# Shaping a minibinder against a protein-histidine N-methyltransferase

The surface this binder covers combines a small set of strands, neighboring helices and loops, and a phenylalanine-rich N-terminal stretch. It belongs to a protein-histidine N-methyltransferase from Dikarya, and the binder is an 87-residue helical miniprotein. Every structure and binding effect described here is computed, and none is measured.

Target sequence: MLFSFAFSGDDFSDSESACGPVATPPQAPPNKQPQLVALPPKAHRLEDLLLSLANVRLSFDNHHTPGGNLVYRRQLFDIKHQVMTEEGEDANEVHSILIGNSSDEVDVRKNVYEGGFKLWECSYDLVDRLHTLHESGEIQAFRSVLELGCGTALPTCHLLLLLFAAPSHSQQSTFVFSDFNLEVLRLVTLPNILVHYASTLAEDVLNGLMDSEIPLGNDEILLTPALLAKFVSALREKNLELHFISGSWGEEFVQLVSPYSPDLIVTSETIYSPESLPLVLSMLVDLLADKQTYLGLVAAKQYYFGVGGSVKEFLDDLSSKKPSSMAVDATSDNLGQLKREILLLYPSK

Starting binder: SEFRRKIDRMAEMLEEIAEKDPANRARIRAIVQFVRDNKEAIIAEAARYSGEARRRIEHRILIFFVDEASKLANPQAARRLTLEILH

Co-folded model of the target and the binder:
Amino acid sequence: MLFSFAFSGDDFSDSESACGPVATPPQAPPNKQPQLVALPPKAHRLEDLLLSLANVRLSFDNHHTPGGNLVYRRQLFDIKHQVMTEEGEDANEVHSILIGNSSDEVDVRKNVYEGGFKLWECSYDLVDRLHTLHESGEIQAFRSVLELGCGTALPTCHLLLLLFAAPSHSQQSTFVFSDFNLEVLRLVTLPNILVHYASTLAEDVLNGLMDSEIPLGNDEILLTPALLAKFVSALREKNLELHFISGSWGEEFVQLVSPYSPDLIVTSETIYSPESLPLVLSMLVDLLADKQTYLGLVAAKQYYFGVGGSVKEFLDDLSSKKPSSMAVDATSDNLGQLKREILLLYPSK
Amino acid sequence: SEFRRKIDRMAEMLEEIAEKDPANRARIRAIVQFVRDNKEAIIAEAARYSGEARRRIEHRILIFFVDEASKLANPQAARRLTLEILH
Repeated sequence: MLFSFAFSGDDFSDSESACGPVATPPQAPPNKQPQLVALPPKAHRLEDLLLSLANVRLSFDNHHTPGGNLVYRRQLFDIKHQVMTEEGEDANEVHSILIGNSSDEVDVRKNVYEGGFKLWECSYDLVDRLHTLHESGEIQAFRSVLELGCGTALPTCHLLLLLFAAPSHSQQSTFVFSDFNLEVLRLVTLPNILVHYASTLAEDVLNGLMDSEIPLGNDEILLTPALLAKFVSALREKNLELHFISGSWGEEFVQLVSPYSPDLIVTSETIYSPESLPLVLSMLVDLLADKQTYLGLVAAKQYYFGVGGSVKEFLDDLSSKKPSSMAVDATSDNLGQLKREILLLYPSK
Repeated sequence: SEFRRKIDRMAEMLEEIAEKDPANRARIRAIVQFVRDNKEAIIAEAARYSGEARRRIEHRILIFFVDEASKLANPQAARRLTLEILH
């Protein structure tokens, strides 16, 4: 049984993804919507977001990327439970945004739809790429990180985990998390950051901060005021700033982000539609092209069945609009059968 | 071999984790028992390949077991397993 499950021929194909059997073609991820309906972009204070999470009990899963890197994700049941507890009617609307338009949550979690492993395969490739840049020292060229359409924000969460676990400081000091929906930032992104942080604490330190009188499973953490204060102290000690921006992409969004001067921009599965593709391209050029040192990482599947958008469409549009000083490469050799790619945008010379 | 040593080290670490976690001890020890019972078959299966293909297969086997055990372990133990076995 183990050998047939763990070691099938599909698992060892150079064109196969890290996932098990290939199901239907990937569908567009939910909650990454460069909309016709504008939502004015807005900055949100970390302190206000943390206050809204005080004394919440998080339940999470852990996963390993194809490169063997550990990431943590808040369980969808846990998000739904918190939303239902906070607001009845508003909970229904927030539930739809966070989980998508599926009517069967169990099937969505198990099979394809809740932003599960199959829908977010590209973000795992960004985790592994950022890990490699960190290990090689190349990450030290950058000071300010922006993740566009961050959702679970696993790539940036992993980078923060490496910074919290290291004894030394890094040149990365500013981290901007952006998503169309504020509730994604509050209920998904920030909880994932907190679990990654908590995982770097010694077990007895974490248990002391959580007030161990409450029996907790290994997949749970309690966000006590003491733990949240420790997190804020850790950010200050490492000279790290976290910023959160909700709302639509466009000129106003760029104006809100520009003061942070991001020189490393990462985004996963944001070029899947004809509407989102030109917005992502425009923001990358507007935010990066005037810098001497920068890197853009765009992770996507070559084709999104039923939605449109593709790596080829992005590259074609980019080459007509980018400055000649911006170089573009694609790396698909490490991404397997599903034709996942990372596009790299960097200065030519 | 290095792969054999990593399998043995993983089983040792999982037993240590199980000893300290009575609530999950039986489930973690089931993983340990499976690994020990199938160790030679696992090593033989990986040995059907050579070069980089063999190294990729060995790494994926280790990822599979560490990932399954990490679902039962606390975050600190999961990180220790990851760093020691997969890194």

Changes always refer to the binder. Each mutant is built on and compared with the incumbent, the best design so far.

## Helices 3 and 4 and the target's strands

The first mutant, p.Thr82Ser, alters a helix 4 residue that hydrogen-bonds to target His64. The predicted effect is neutral, and the incumbent stays. Serine keeps the bond, suggesting that the methyl group adds little.

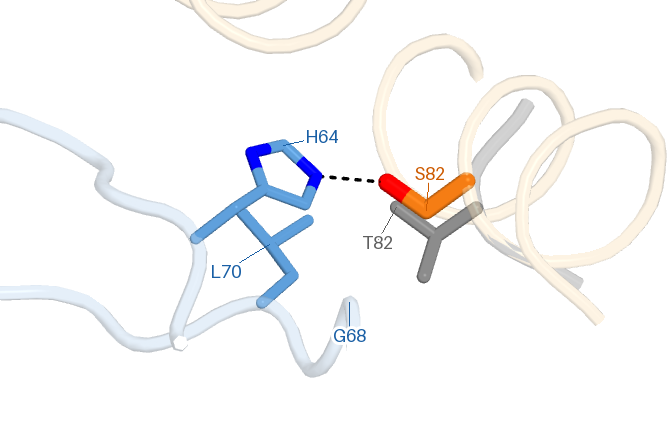
p.Thr82Ser near target His64, Gly68 and Leu70, with the old side chain gray, the new one orange and target residues blue. Throughout, dashed lines are the polar contacts of just the one model drawn; the discussion ignores those that don't recur across predictions.

In helix 3, p.Glu68Arg replaces a glutamate with no steady target contact. It is predicted to bind better and becomes the incumbent. Arginine only grazes target Gly115, but the pose shifts and binder Lys71 gains a hydrogen bond to the backbone of target Asn62. The benefit may therefore be indirect.

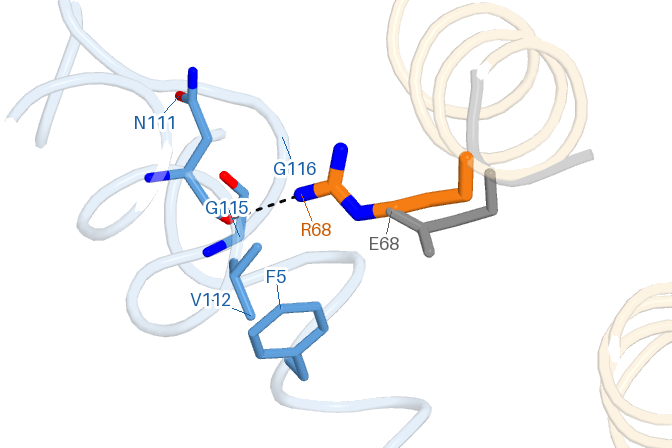
p.Glu68Arg near target Asn111, Val112 and Gly115.

Next, p.Asp67Glu/p.Arg68Tyr/p.Leu72Ile alters that arginine, an aspartate bonded to the side chain and backbone of target His64, and a leucine whose backbone bonds to target Asn218. The mutant underperforms in silico. Ile72 keeps its bond, while Tyr68 finds no partner. The longer Glu67 reaches target Tyr113 and Lys118 but loses the bond to the histidine side chain, possibly a poor trade.

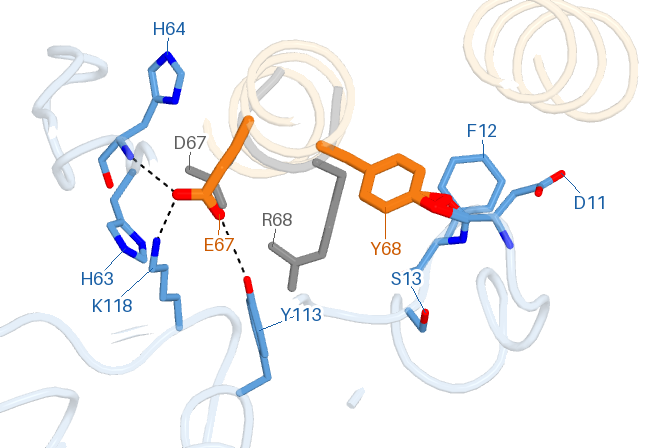
p.Asp67Glu/p.Arg68Tyr near target His64, Tyr113 and Lys118.

## The start of helix 4 and more distant contacts

Before p.Arg56Asn/p.Asn74Val/p.Pro75Ile, binder Arg56 brushes target Leu335, Asn74 hydrogen-bonds to target Glu203, and Pro75 rests on target Phe60, Tyr72 and Ser199. The predicted effect is strongly negative. The pose moves, and none of the new residues holds a steady contact. Valine cannot make the side-chain hydrogen bond, and β-branched isoleucine may fit poorly, but the causes cannot be separated.

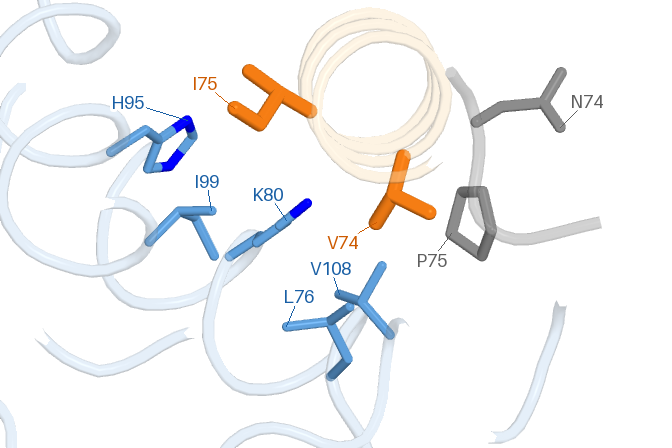
p.Asn74Val/p.Pro75Ile near target Leu76, Lys80 and His95, with the old binder laid onto the new pose.

The mutant p.Ile42Val/p.Arg60Glu/p.Gln76Asp alters an isoleucine against target Phe7, an arginine currently without a steady partner, and a glutamine bonded to the backbone of target Ala198 and Leu201. It is predicted to bind far worse. In a shifted pose, Val42 grazes target Val108 and Glu60 meets target Phe117. Asp76 bonds to the backbone of target Glu203 instead, plausibly because it cannot donate hydrogen bonds as glutamine does.

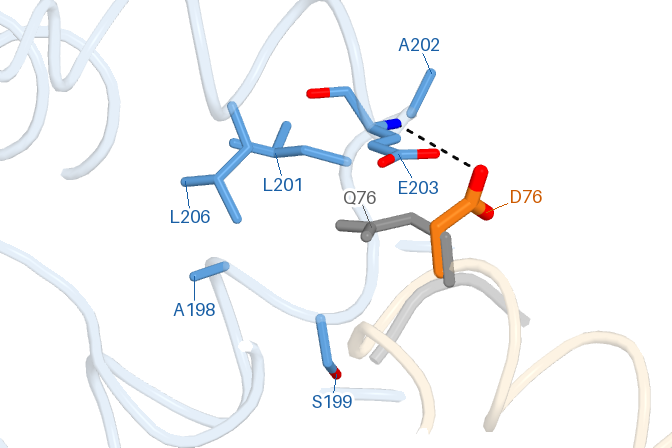
p.Gln76Asp near target Ala198, Leu201 and Glu203.

With p.Glu45Gln/p.Pro75Leu, a helix 2 glutamate lacking steady contacts changes along with the proline on target Phe60 and Tyr72. This pair outperforms in silico and is carried forward. Gln45 stays unengaged. Leu75 loses proline's backbone bond to target Tyr72 but extends the packing to target Ala198. Better filling of this hydrophobic pocket is the likely reason, though neither change is tested alone.

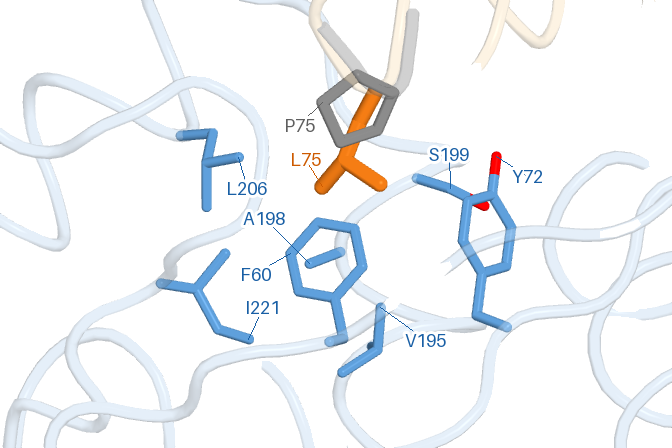
p.Pro75Leu among target Phe60, Tyr72, Ala198 and Ser199.

## Helices 2 and 3 and the target's N-terminus

The change p.Phe64Tyr adds a hydroxyl to a helix 3 ring lying against target Phe117. Predicted binding is about the same, so the incumbent remains. Tyrosine settles against target Phe3, apparently exchanging one aromatic partner for another.

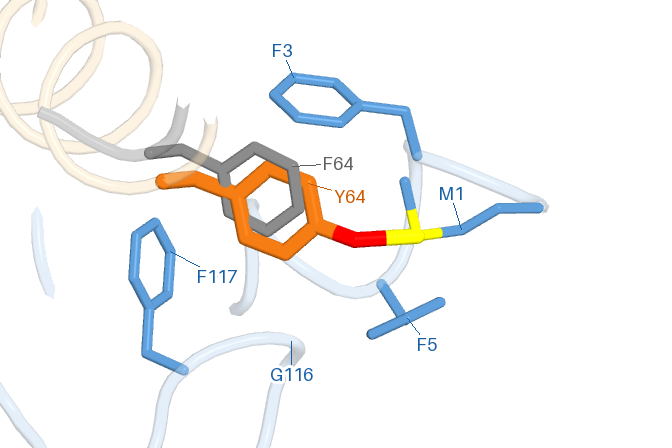
p.Phe64Tyr near target Phe3, Phe5 and Phe117.

In helix 2, p.Ala23Glu replaces an alanine that makes no target contact. The mutant ties with the incumbent in silico and is not kept. Glutamate is also out of reach, which probably explains the indifference.

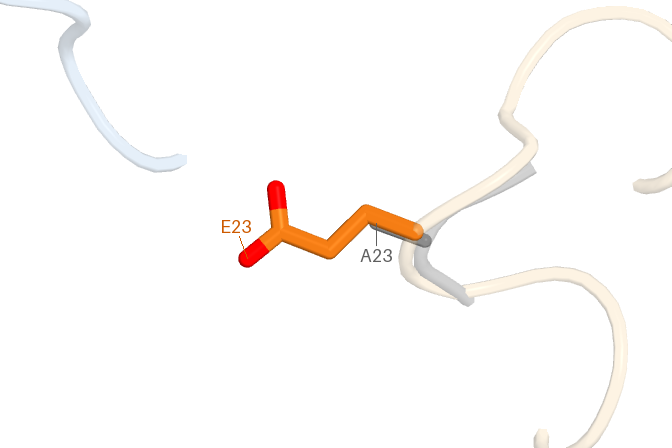
p.Ala23Glu, with no target residue close enough to draw.

In p.Arg48Met/p.Ile61Val, the helix 2 arginine has no steady partner, and the helix 3 isoleucine lightly touches target Phe7 and Phe12. The pair is predicted to impair binding severely. Neither new residue engages the target. Valine may be too short, but losing such light contacts hardly explains so large an effect.

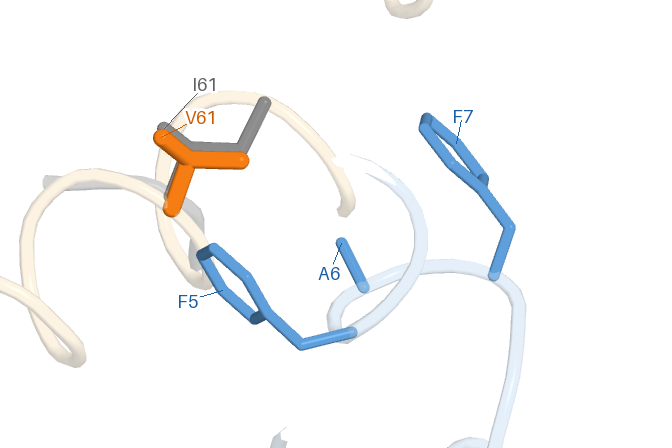
p.Ile61Val near target Phe5, Ala6 and Phe7.

The mutant p.Arg48Lys/p.Ile57Pro/p.Lys71His changes that arginine again, plus an isoleucine on target Phe12 and a lysine that forms a salt bridge with target Asp61 and bonds to the Asn62 backbone. It underperforms badly in silico. No reliable pose emerges, so its contacts are unknown. Proline could disrupt helix 3, and histidine is shorter than lysine and mostly uncharged.

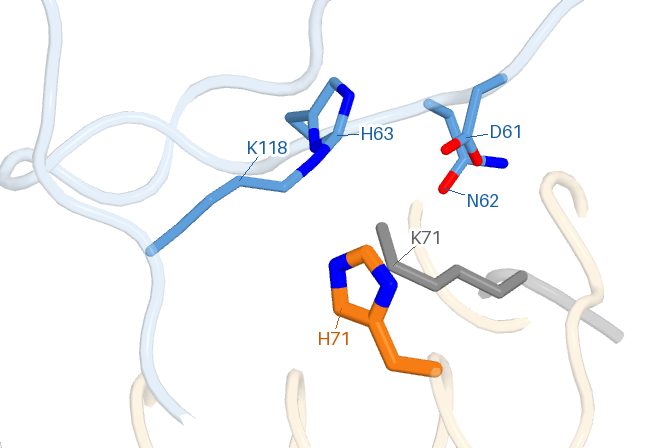
p.Lys71His near target Asp61, Asn62 and His63, with the mutant laid onto the earlier design's pose.

## The binder's loops and the flanks of the interface

Between helices 2 and 3, p.Tyr49His replaces a tyrosine that now has no steady target contact. The predicted effect is negligible, and the incumbent stays. Histidine is equally unengaged, so this position seems to contribute little.

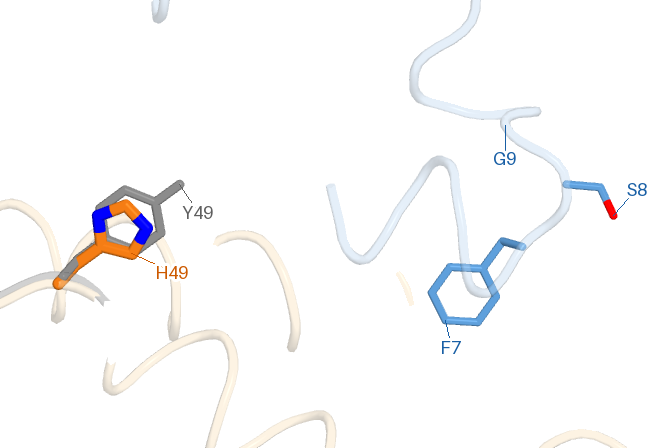
p.Tyr49His near target Phe7, Ser8 and Gly9.

For p.Phe34Tyr/p.Ala73Ile/p.Asn74Thr, the old phenylalanine lies on target Leu2, the alanine grazes target Asn218, and the asparagine contacts both Asn218 and Glu203. Predicted binding is essentially unchanged, and the mutant is set aside. Tyr34 loses its contact, and Ile73 remains marginal. Thr74 preserves the hydrogen bond to target Glu203, which the earlier valine could not, hinting that a donor matters here.

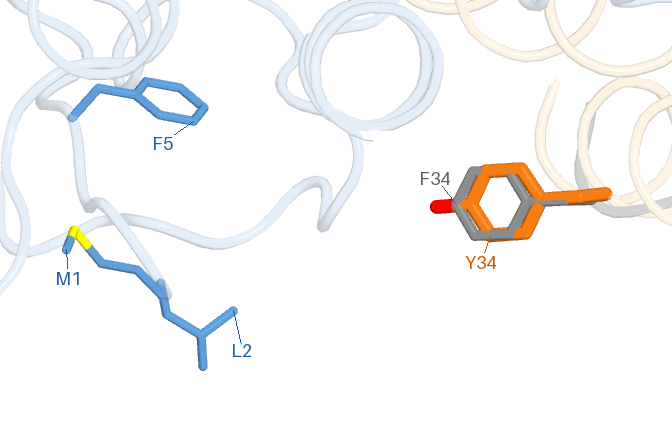
p.Phe34Tyr near target Met1, Leu2 and Phe5.

The mutant p.Arg60Ala/p.Phe64Tyr removes an arginine now lying against target Phe12 and Trp120 and revisits the ring on target Phe117. It performs on a par with the incumbent in silico and is not adopted. The pose shifts and neither new residue keeps a steady contact, suggesting that these interactions are dispensable.

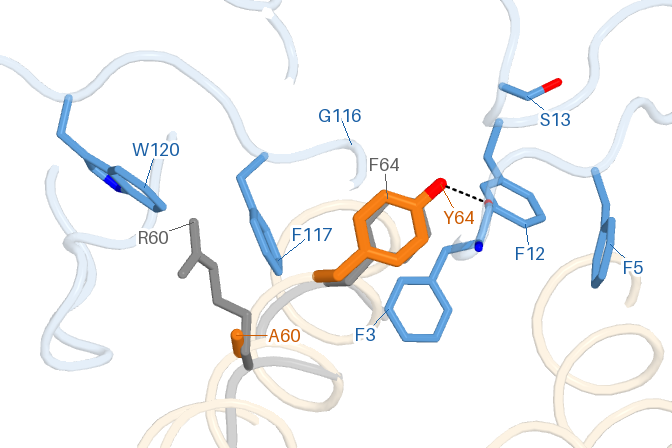
p.Arg60Ala/p.Phe64Tyr near target Phe12, Phe117 and Trp120.

Before p.Asp21Leu/p.Gln76Met/p.Ala78Gly, the loop aspartate hydrogen-bonds to target Asn218, the glutamine bonds to the backbone of target Leu201, and the alanine brushes target Asn62 and Leu70. This mutant is predicted to bind much worse. Both hydrogen bonds vanish, although Met76 still leans on target Glu203. Those losses could explain the result, as could glycine loosening helix 4.

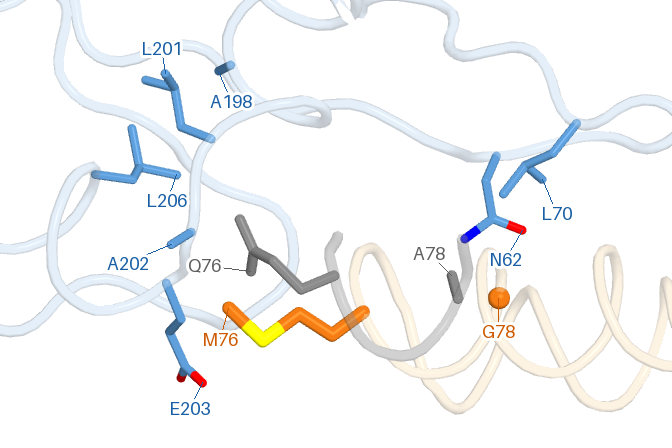
p.Gln76Met/p.Ala78Gly near target Leu70, Leu201 and Glu203.

## Around the target's Pro66–Gly67 turn

In p.His59Lys/p.Ala73Met/p.Leu83Gln, the histidine skims target Pro66, Gly67 and Gly68, the alanine grazes target Asn218, and the helix 4 leucine has no partner. The combination is predicted to improve binding and becomes the incumbent. Lys59 hydrogen-bonds to the backbone of target Gly67, while Met73 stays marginal and Gln83 unengaged. A flexible donor suits an exposed backbone carbonyl, making lysine a plausible but unproven contributor.

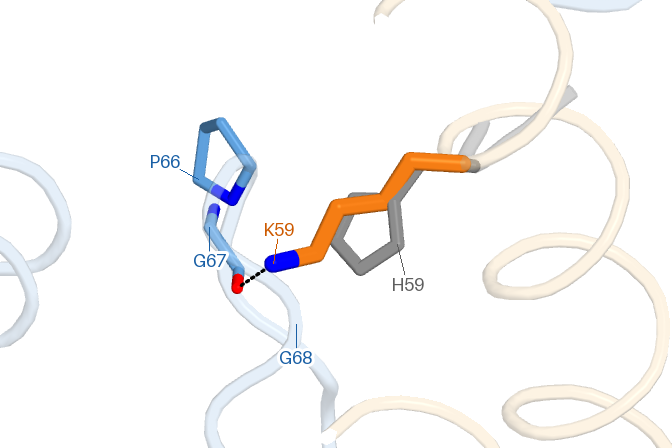
p.His59Lys beside target Pro66, Gly67 and Gly68.

The pair p.Arg60His/p.Arg79Val replaces arginines that bond to the backbone of target Asp11 and Ser199, respectively, with Arg79 also lying on target Thr200. The predicted effect is negative. The pose shifts, both new residues make only glancing contacts, and packing on the target's N-terminal phenylalanines recedes. Since alanine was tolerated at position 60, losing Arg79 is the likelier cause, though histidine may bring its own cost.

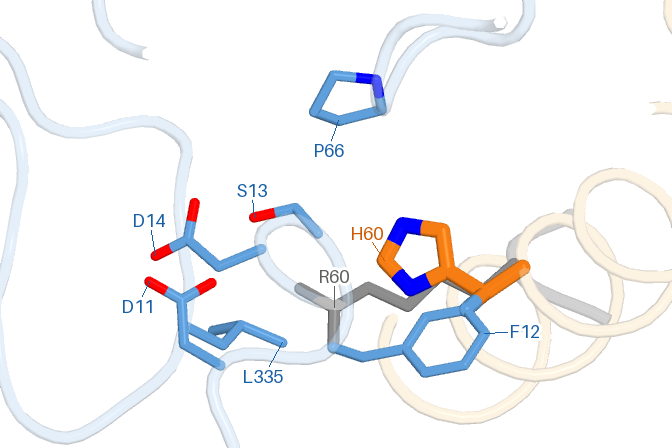
p.Arg60His near target Asp11, Phe12 and Pro66.

In helix 3, p.Ser70Glu enlarges a serine whose backbone bonds to target Asn62. This single change is predicted to impair binding sharply. Glutamate keeps that bond and adds another to target His64, but binder Asp67 loses its bond to the His64 backbone. A larger, charged side chain probably crowds the existing network.

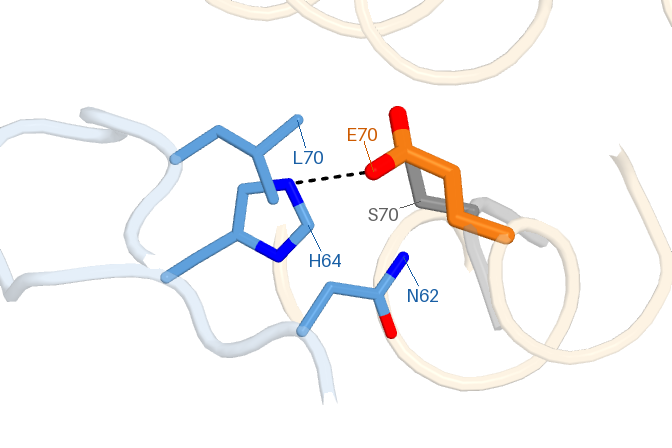
p.Ser70Glu near target Asn62, His64 and Leu70.

## What this target wants from a binder

The best design carries p.Glu45Gln/p.His59Lys/p.Glu68Arg/p.Ala73Met/p.Pro75Leu/p.Leu83Gln. It is predicted to bind far better than the start, with a confidently modelled interface.

Final binder: SEFRRKIDRMAEMLEEIAEKDPANRARIRAIVQFVRDNKEAIIAQAARYSGEARRRIEKRILIFFVDRASKLMNLQAARRLTQEILH

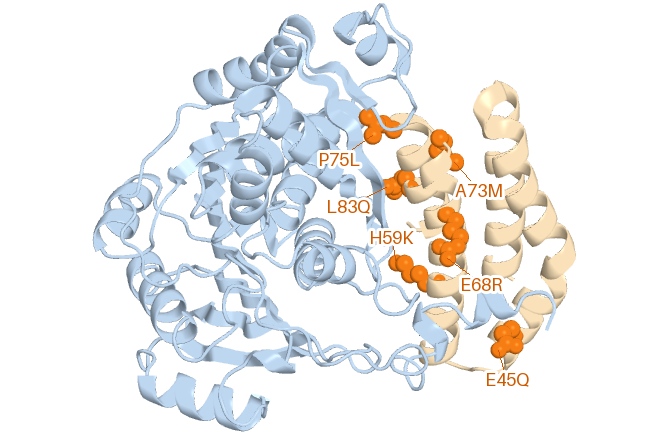
The whole final complex, with the target pale blue, the binder pale orange and side chains that differ from the start as orange spheres.

Along the target's strands, the predictions favor binder Asp67 against target His64, a small residue at position 70, and Lys71 beside target Asp61 and Asn62. Arginine is preferred to glutamate at binder position 68, and the best design uses Lys59 to reach the backbone of target Gly67.

At helix 4, they favor binder Leu75 in the pocket formed by target Phe60, Tyr72 and Ala198. Around it they favor hydrogen-bond donors: asparagine or threonine at 74, Gln76 and Arg79. Binder Asp21 holds target Asn218, while Ile42, Ile57 and Ile61 cover the target's N-terminal phenylalanines. Binder positions 23, 49, 64 and 82 tolerate the replacements tried.

The predictions argue most directly against glutamate at binder position 70. With less certainty, because the changes came in groups, they also disfavor proline or glycine within these helices, replacing binder Arg48, shortening Ile61, and removing the polar side chains around Leu75.